# Mutating a nanobody against a Trm112 family protein

The target was a Trm112 family protein from Rhodanobacteraceae: MDQRLLSLLRCPASQAPLRPLRRDELDALNRTIAAGTATLADGQPWRTPLQAALITEDRARVYRIEDGIPVMLADQAIPTIGLDGPGDA

Starting nanobody, numbered sequentially along the chain: QVQLQESGGGLVQAGGSLRLSCAASGRTSGDFNMGWFRQAPGKEREFVTAISGIFGSTNYADSVKGRFTISRDNAKNTAYLQMNSLKPEDTAVYYCAGSFALNPLREEGFDYWGQGTQVTVSS

The predicted pose of the binder on its target:
């Protein structure tokens, strides 16, 4: 991804800056995906392993990269921990 | 594989503070997520808070936001729950929980459980 474009991206939910997911973070996320316990912010499960992604600098939300294009939609984020209280999923 | 042990429970007056600890032992790693649940008499066990291992992100139940803080000490494999401004409705058995799965939202997403520690808040 072009570094200049990356520097302009902001989280659509929180306005936080974004960075590429590190390899150890990607591996941890893919373990969750394999375990079947990853969900999108809209509540839909996500079960496809990722090859790359972006994460907010506060580390709260991951955004998938599909065919080199970030999916910059708040309801399509993958939270790194539950974003809402119990009972919302 | 992983054993969780809570400590720090007890009796406290309303408005007071307690700090709970949960030591993890066995086959832990930096991506081990930790959290707290509680069960008041006659109620179902409910989520309190969790912290992700690798990401360090946190989630809090609405009933405890602003009063409770979760943290962890990676060198000791220990999670802490700082409970401030305690209320009688916080009276419960507090359970430490853990999981290697990312993004657990409910107790079904946690694989490891401590035995619980009693917190009693008197008025």
């Amino acid at each position: 991804m072009d570094q200049r474009l990356l520097s302009l991206l902001r989280c659509p939910a929180s306005q936080a800056p974004l960075r590429p997911l590190r390899r150890d973070e990607l591996d941890a996320l893919n373990r969750t995906i394999a375990a079947g316990t990853a969900t999108l912010a809209d509540g839909q499960p996500w079960r496809t392993p990722l090859q790359a992604a972006l994460i907010t600098e506060d580390r709260a939300r991951v955004y998938r990269i599909e065919d080199g294009i970030p999916v910059m939609l708040a309801d399509q984020a993958i939270p790194t921990i539950g974003l809402d209280g119990p009972g919302d999923a | 594989q992983v054993q969780l042990q809570e400590s720090g429970g007890g009796l406290v007056q309303a408005g007071g503070s307690l700090r709970l600890s949960c030591a993890a032992s066995g086959r832990t790693s930096g991506d081990f997520n930790m959290g707290w649940f509680r069960q008041a008499p006659g109620k179902e066990r409910e989520f309190v808070t969790a912290i992700s291992g690798i990401f360090g992100s946190t989630n809090y139940a609405d009933s405890v936001k602003g009063r409770f803080t979760i943290s962890r000490d990676n060198a000791k494999n220990t999670a802490y729950l700082q409970m401030n401004s305690l209320k009688p409705e916080d009276t419960a058995v507090y359970y430490c929980a853990g999981s290697f799965a990312l993004n657990p939202l409910r107790e079904e997403g946690f694989d490891y459980w401590g035995q619980g520690t009693q917190v009693t808040v008197s008025s």

All structures and binding outcomes here are computed predictions, and none was measured in an assay.

Trial 1. The binder carrying S57G, in CDR2, was predicted to underperform the starting design. Ser57 had rested against the target's Arg59 and hydrogen-bonded to its Thr80, whereas the glycine variant could not be placed reliably on the target. Glycine has no hydroxyl and loosens the backbone, either of which may have mattered. The starting design remained the current lead.

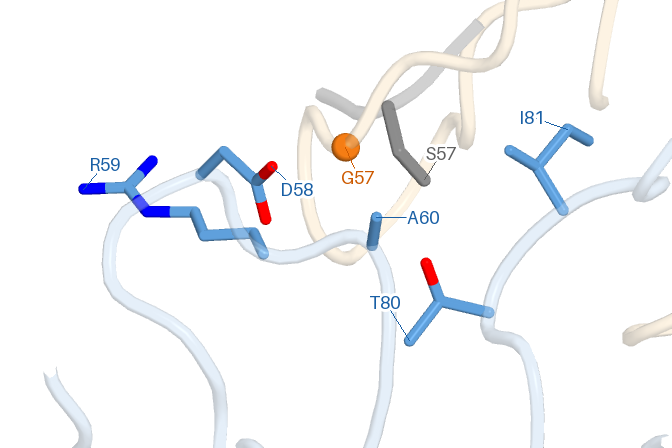
S57G near the target's Arg59, Thr80 and Ile81, with the old side chain in gray, the new in orange and target residues in blue. Here and below, any dashes link polar atoms that lie close in one sampled model; the text goes by what most predictions agree on, which may be fewer bonds.

Trial 2. A quick pass on L102D, in CDR3, predicted that it would hurt binding badly. Leu102 had lain against the target's Thr32, in a helix, and Thr80, in a loop. With aspartate, no dependable pose emerged. A short, charged side chain probably could neither fill that space nor make up for the water it would have to shed. Leucine stayed.

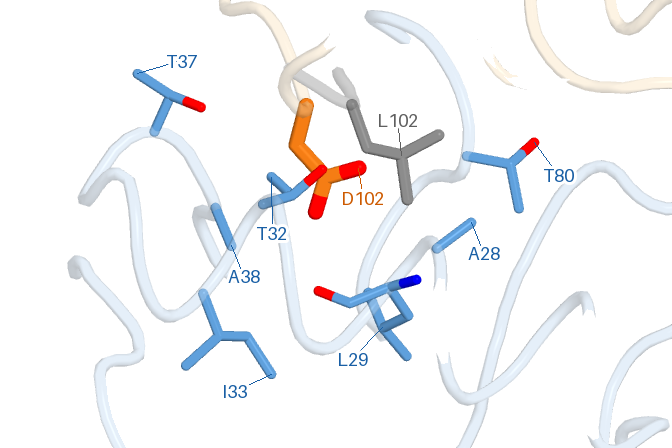
L102D laid onto the earlier design's pose, among the target's Leu29, Thr32, Ala38 and Thr80.

Trial 3. The A101Y variant, in CDR3, was predicted to bind about as well as the current lead. Ala101 had contacted the target's Thr37, while the larger tyrosine met Ala35 instead, and the binder's Asn103 gained a backbone-to-backbone hydrogen bond with target Gly82. The site apparently had room for a ring, but the new contacts brought no net advantage, and the mutation was not kept.

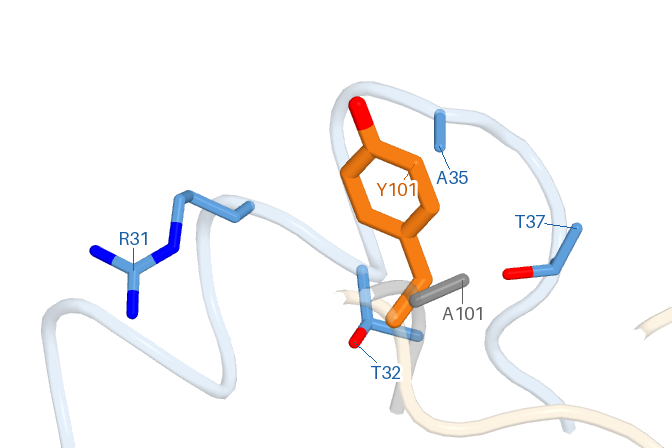
A101Y beside the target's Thr32, Ala35 and Thr37.

Trial 4. L102R amounted to a large downgrade in predicted binding. The CDR3 leucine's contacts with target Thr32 and Thr80 gave way to an uncertain binding mode. Long, positive arginine had now fared as poorly as short, negative aspartate, suggesting that this site needed a fitted nonpolar group and tolerated neither charge. The current lead was unchanged.

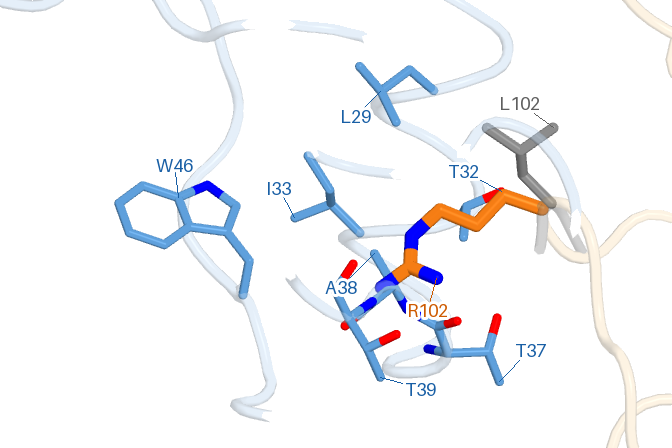
L102R laid onto the earlier design's pose, near the target's Leu29, Thr32, Thr37 and Trp46.

Trial 5. L105S in CDR3 gave a likely better binder than the current lead, by prediction. Leu105 had pressed against the target's Gly82, while serine only grazed Gly82 and Leu83. Elsewhere, the binder's Ser52 gained a hydrogen bond to the backbone of target Thr80, and its Leu102 formed a backbone-to-backbone hydrogen bond with target Thr37. Removing bulk may have let both binder loops settle more closely. This variant became the current lead.

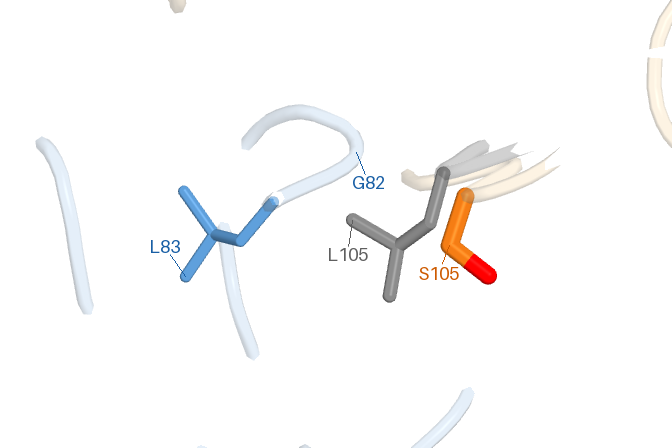
L105S near the target's Gly82 and Leu83, with the old binder laid onto the new pose.

Trial 6. The binder carrying S29F, S52H and S105L together was predicted to fall far short of the current lead. Ser29, in CDR1, had made no lasting contact. Ser52, in CDR2, had bonded to the target's Thr80 backbone and touched Ile81, and Ser105 had skimmed Gly82 and Leu83. The variant had no trustworthy pose. Histidine may have crowded the site of Ser52, and S105L undid the previous gain, but the blame could not be divided. All three were dropped.

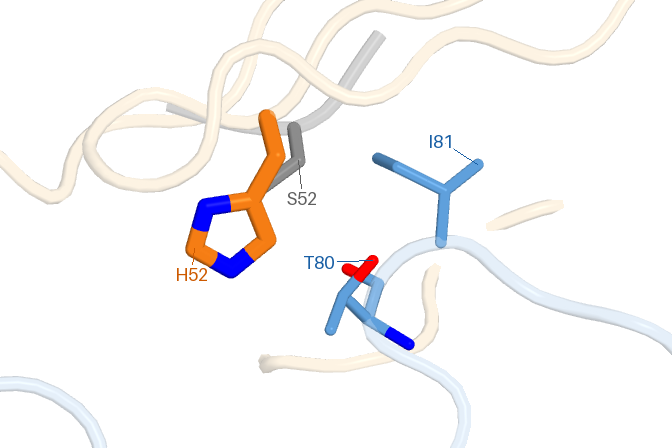
S52H beside the target's Thr80 and Ile81.

Trial 7. On a quick pass, G56A in CDR2 seemed to hurt predicted binding. Gly56 had no persistent contact with the target, and alanine merely brushed its Arg59. So faint a contact did not explain the decline, although a methyl group can restrict the backbone shapes open to a loop. Glycine was retained.

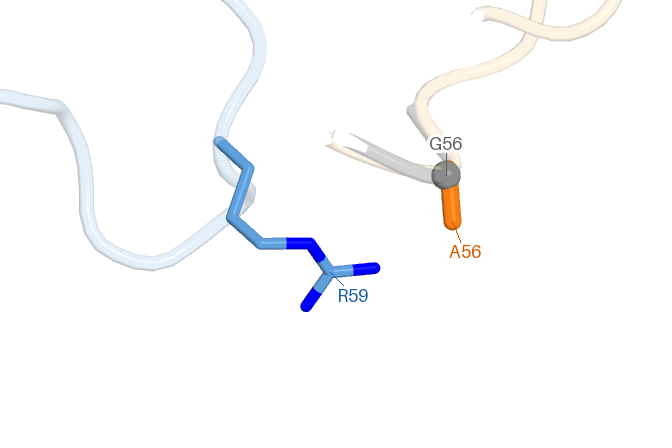
G56A next to the target's Arg59.

Trial 8. The I54L variant, in CDR2, was expected to bind far less avidly than the current lead. Both side chains lay against Ala28 in the target's helix. The binder's Asn59 gained contact with target Gly82, but Leu102 lost its backbone hydrogen bond with target Thr37. Leucine is the same size as isoleucine and branches farther from the backbone, so a change of shape may have shifted the binder, though the size of the drop was not well explained. The mutation was discarded.

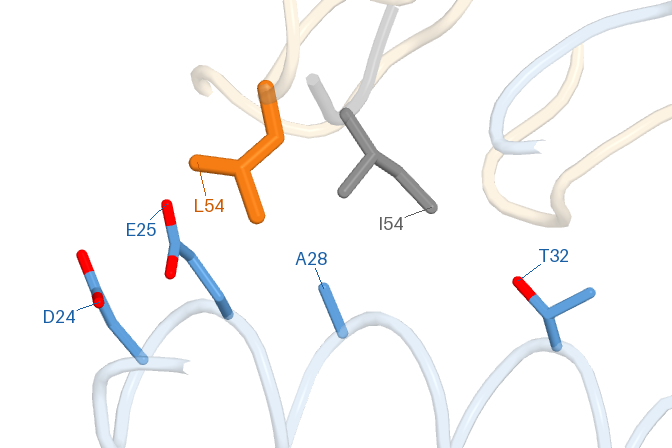
I54L facing the target's Glu25, Ala28 and Thr32.

Trial 9. I54N counted as a downgrade to predicted binding. Asparagine still met the target's Ala28, but in CDR3 Asn103 lost its hydrogen bonds to the backbones of target Thr39 and Pro79, along with its contact with Ile81. Polarity alone could not account for this position, since nonpolar leucine had done worse. Both replacements disturbed CDR3 contacts, suggesting that isoleucine's particular shape helped seat the binder. Ile54 stayed.

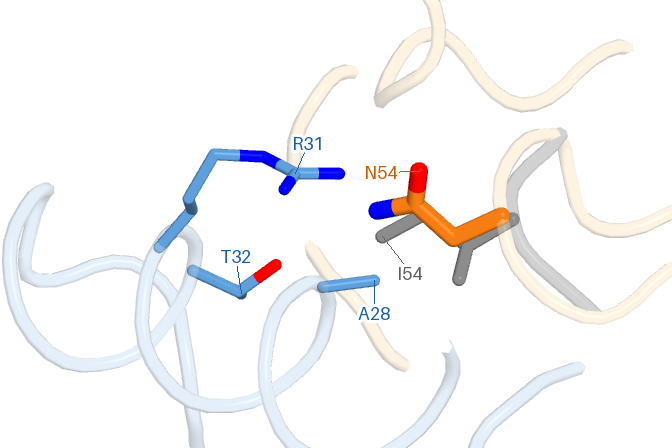
I54N facing the target's Ala28, Arg31 and Thr32.

Trial 10. With N33T in CDR1, the model indicated a better binder than the current lead. Asn33 had no stable contact, whereas threonine lightly touched the target's Ile81. In CDR2, Ser57 gained a hydrogen bond to the target's Thr80 backbone and Asn59 came against Ile81, while Ser52 lost its contact with Ile81. Threonine's methyl group suits a nonpolar neighbor, but the benefit may have come mostly from this rearrangement. The variant became the current lead.

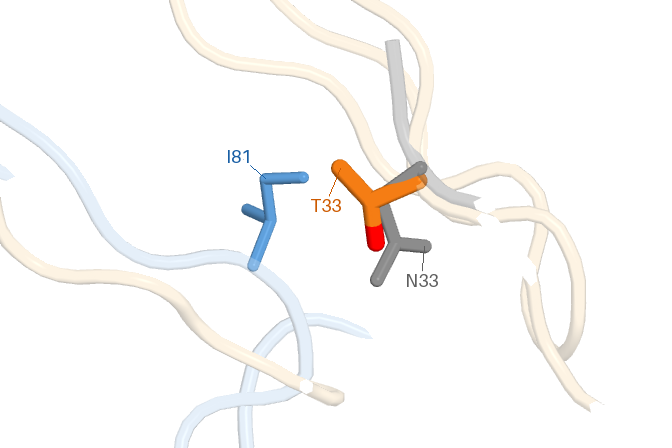
N33T beside the target's Ile81.

Trial 11. The binder carrying D31T, F55Y and F110T was predicted to underperform the current lead by a wide margin. Neither Asp31 in CDR1 nor Phe110 in CDR3 had held a steady contact in that lead. Phe55, in CDR2, had nestled among the target's Leu21, Glu25, Ile55 and Thr80, with a backbone hydrogen bond to Arg59. The variant's placement was unreliable. A tyrosine hydroxyl in that largely nonpolar pocket was a plausible cause, but losing Phe110 could also have unsettled CDR3. None of the mutations was kept.

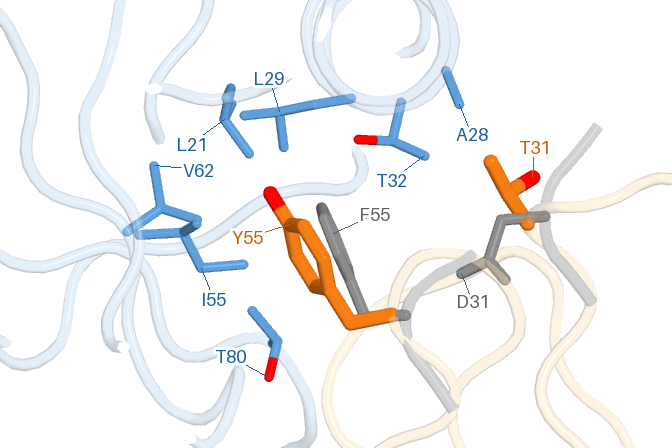
F55Y and D31T laid onto the earlier design's pose, with the target's Leu21, Ala28, Ile55, Val62 and Thr80.

Trial 12. A quick pass on F32L, F100L and A101Y together predicted that they would help binding. Binder position 32, in CDR1, made no regular contact before or after. In CDR3, Phe100 had only grazed the target's Thr32 and Thr37, while Leu100 formed a backbone hydrogen bond to Thr37. Tyr101 lay against Thr37, which alanine had scarcely reached. A closer fit to this target loop may explain the gain, but no single mutation could be credited, and A101Y alone had been neutral in trial 3. All three entered the current lead.

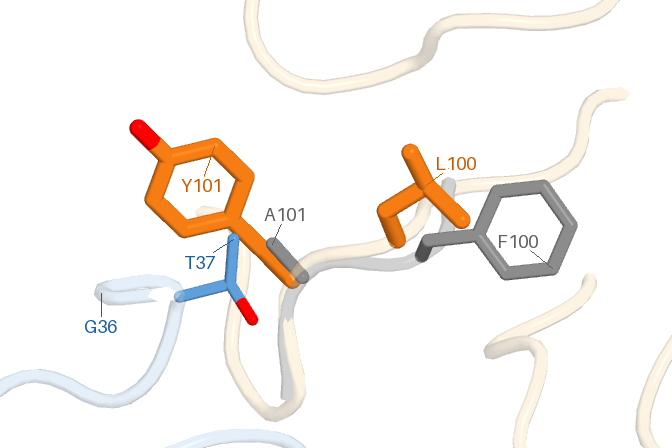
A101Y and F100L beside the target's Gly36 and Thr37.

Trial 13. The P104L variant, in CDR3, was predicted to bind far less avidly than the current lead. Pro104 had made only glancing contact with the target's Gly82. Leucine formed a backbone-to-backbone hydrogen bond with it, and the binder's Ser105 also came against it. However, Leu100 and Leu102 lost their backbone hydrogen bonds to target Thr37, and Leu102 lost contact with Ala38. Proline's rigid ring had probably held CDR3 in a shape that served those more valuable contacts. Proline was retained.

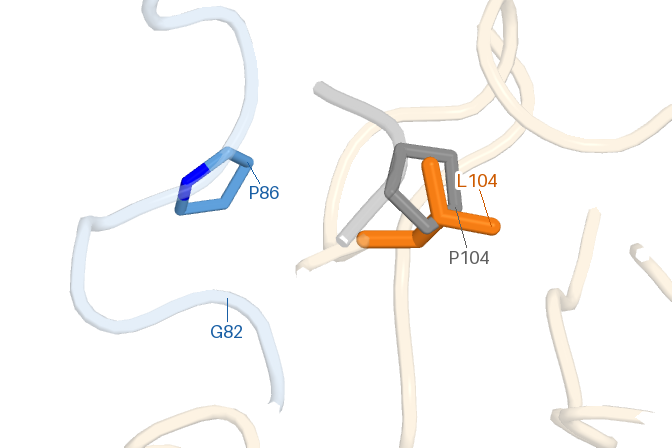
P104L near the target's Gly82 and Pro86.

Trial 14. G109E, in CDR3, came out as an upgrade to predicted binding. Neither glycine nor glutamate made a sustained contact with the target, so the contacts offered no explanation. Replacing glycine might have stiffened the loop, but that remained conjecture. This variant became the current lead.

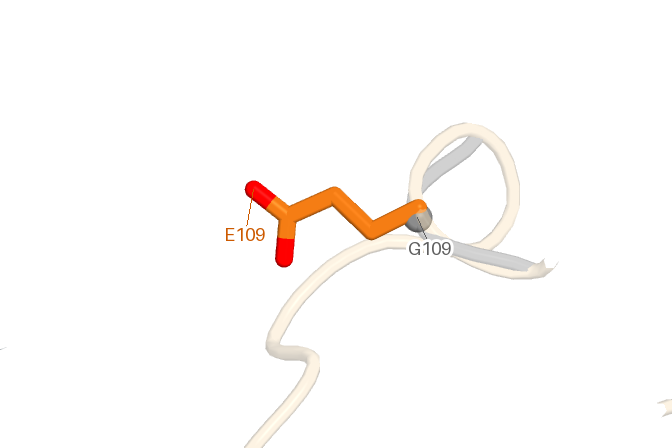
G109E, with no target residue close enough to be drawn.

Trial 15. D31N in CDR1 left the binder likely on par with the current lead in the prediction. Asp31 had formed a salt bridge with the target's Arg31, and neutral asparagine made no consistent contact. The bridge evidently added little, as is common for ion pairs exposed to water. Aspartate stayed.

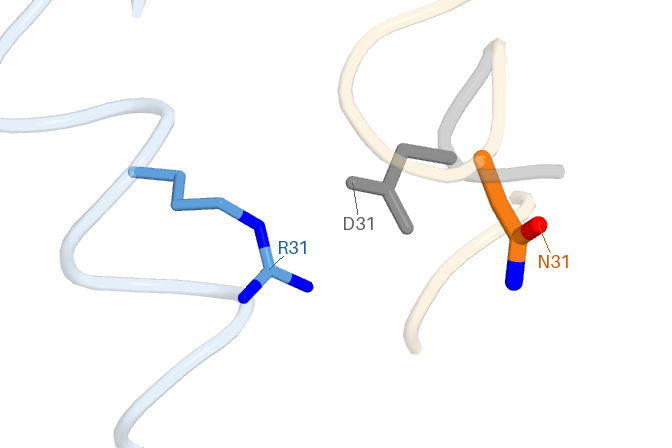
D31N opposite the target's Arg31.

Trial 16. The binder carrying G56A, this time on the newer background, was predicted to match the current lead. Neither residue at this CDR2 position held a contact with the target, and the light touch on its Arg59 from trial 7 was absent. The earlier penalty therefore seemed to depend on the rest of the binder. Alanine had helped in neither setting and was not adopted.

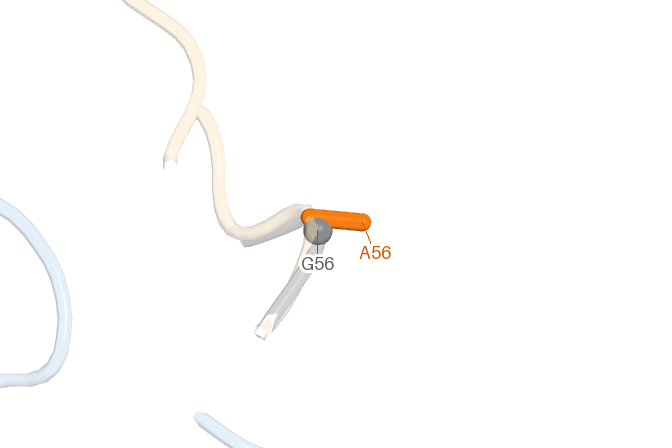
G56A, with no target residue close enough to be drawn.

Trial 17. A quick pass on Y101G, in CDR3, pointed to weaker predicted binding. Tyr101 had rested against the target's Thr37, which glycine hardly touched, and the neighboring Leu102 lost contact with target Thr32. Since alanine had matched tyrosine in trial 3, the cost may have come from glycine's flexibility as much as from losing the ring. Tyrosine was kept.

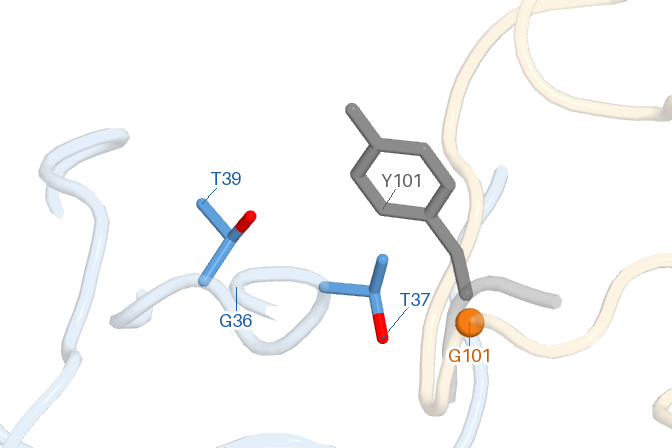
Y101G near the target's Gly36, Thr37 and Thr39.

The best design overall was the lead from trial 14, carrying F32L, N33T, F100L, A101Y, L105S and G109E. It was predicted to bind far better than the starting nanobody, and its interface was modelled with confidence.

Final sequence: QVQLQESGGGLVQAGGSLRLSCAASGRTSGDLTMGWFRQAPGKEREFVTAISGIFGSTNYADSVKGRFTISRDNAKNTAYLQMNSLKPEDTAVYYCAGSLYLNPSREEEFDYWGQGTQVTVSS

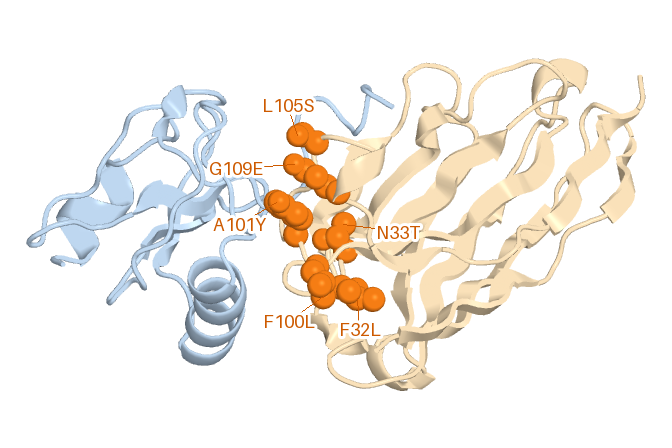
The whole final complex, with the target in pale blue, the binder in pale orange and the side chains that differ from the start as orange spheres.

The predictions favored a binder that combined fitted nonpolar side chains with hydrogen bonds to the target's loop backbones. In CDR2, that meant the beta-branched Ile54 against target Ala28, and the ring of Phe55 among target Leu21, Glu25, Ile55 and Thr80, although Phe55 was never varied alone. Small polar side chains suited the target's Thr80 to Gly82 stretch, where Ser57 bonded to Thr80 and Asn59 to the Gly82 backbone. Threonine was preferred to asparagine at nearby binder position 33. The framework's Phe37 and Phe47, both untested, covered target Pro86.

In CDR3, the predictions favored nonpolar Leu102 against target Thr32, Ala38 and Thr80, with the backbones of Leu100 and Leu102 bonded to target Thr37 and Tyr101 lying against it. Asn103 supplied hydrogen bonds to the backbones of target Thr39 and Pro79. Proline at 104, a small serine at 105 and glutamate at 109 were also preferred, while the salt bridge from binder Asp31 appeared dispensable. The changes to avoid, as modelled, were either charge at binder position 102, leucine or asparagine at 54, glycine at 57 or 101, and leucine at 104 or 105.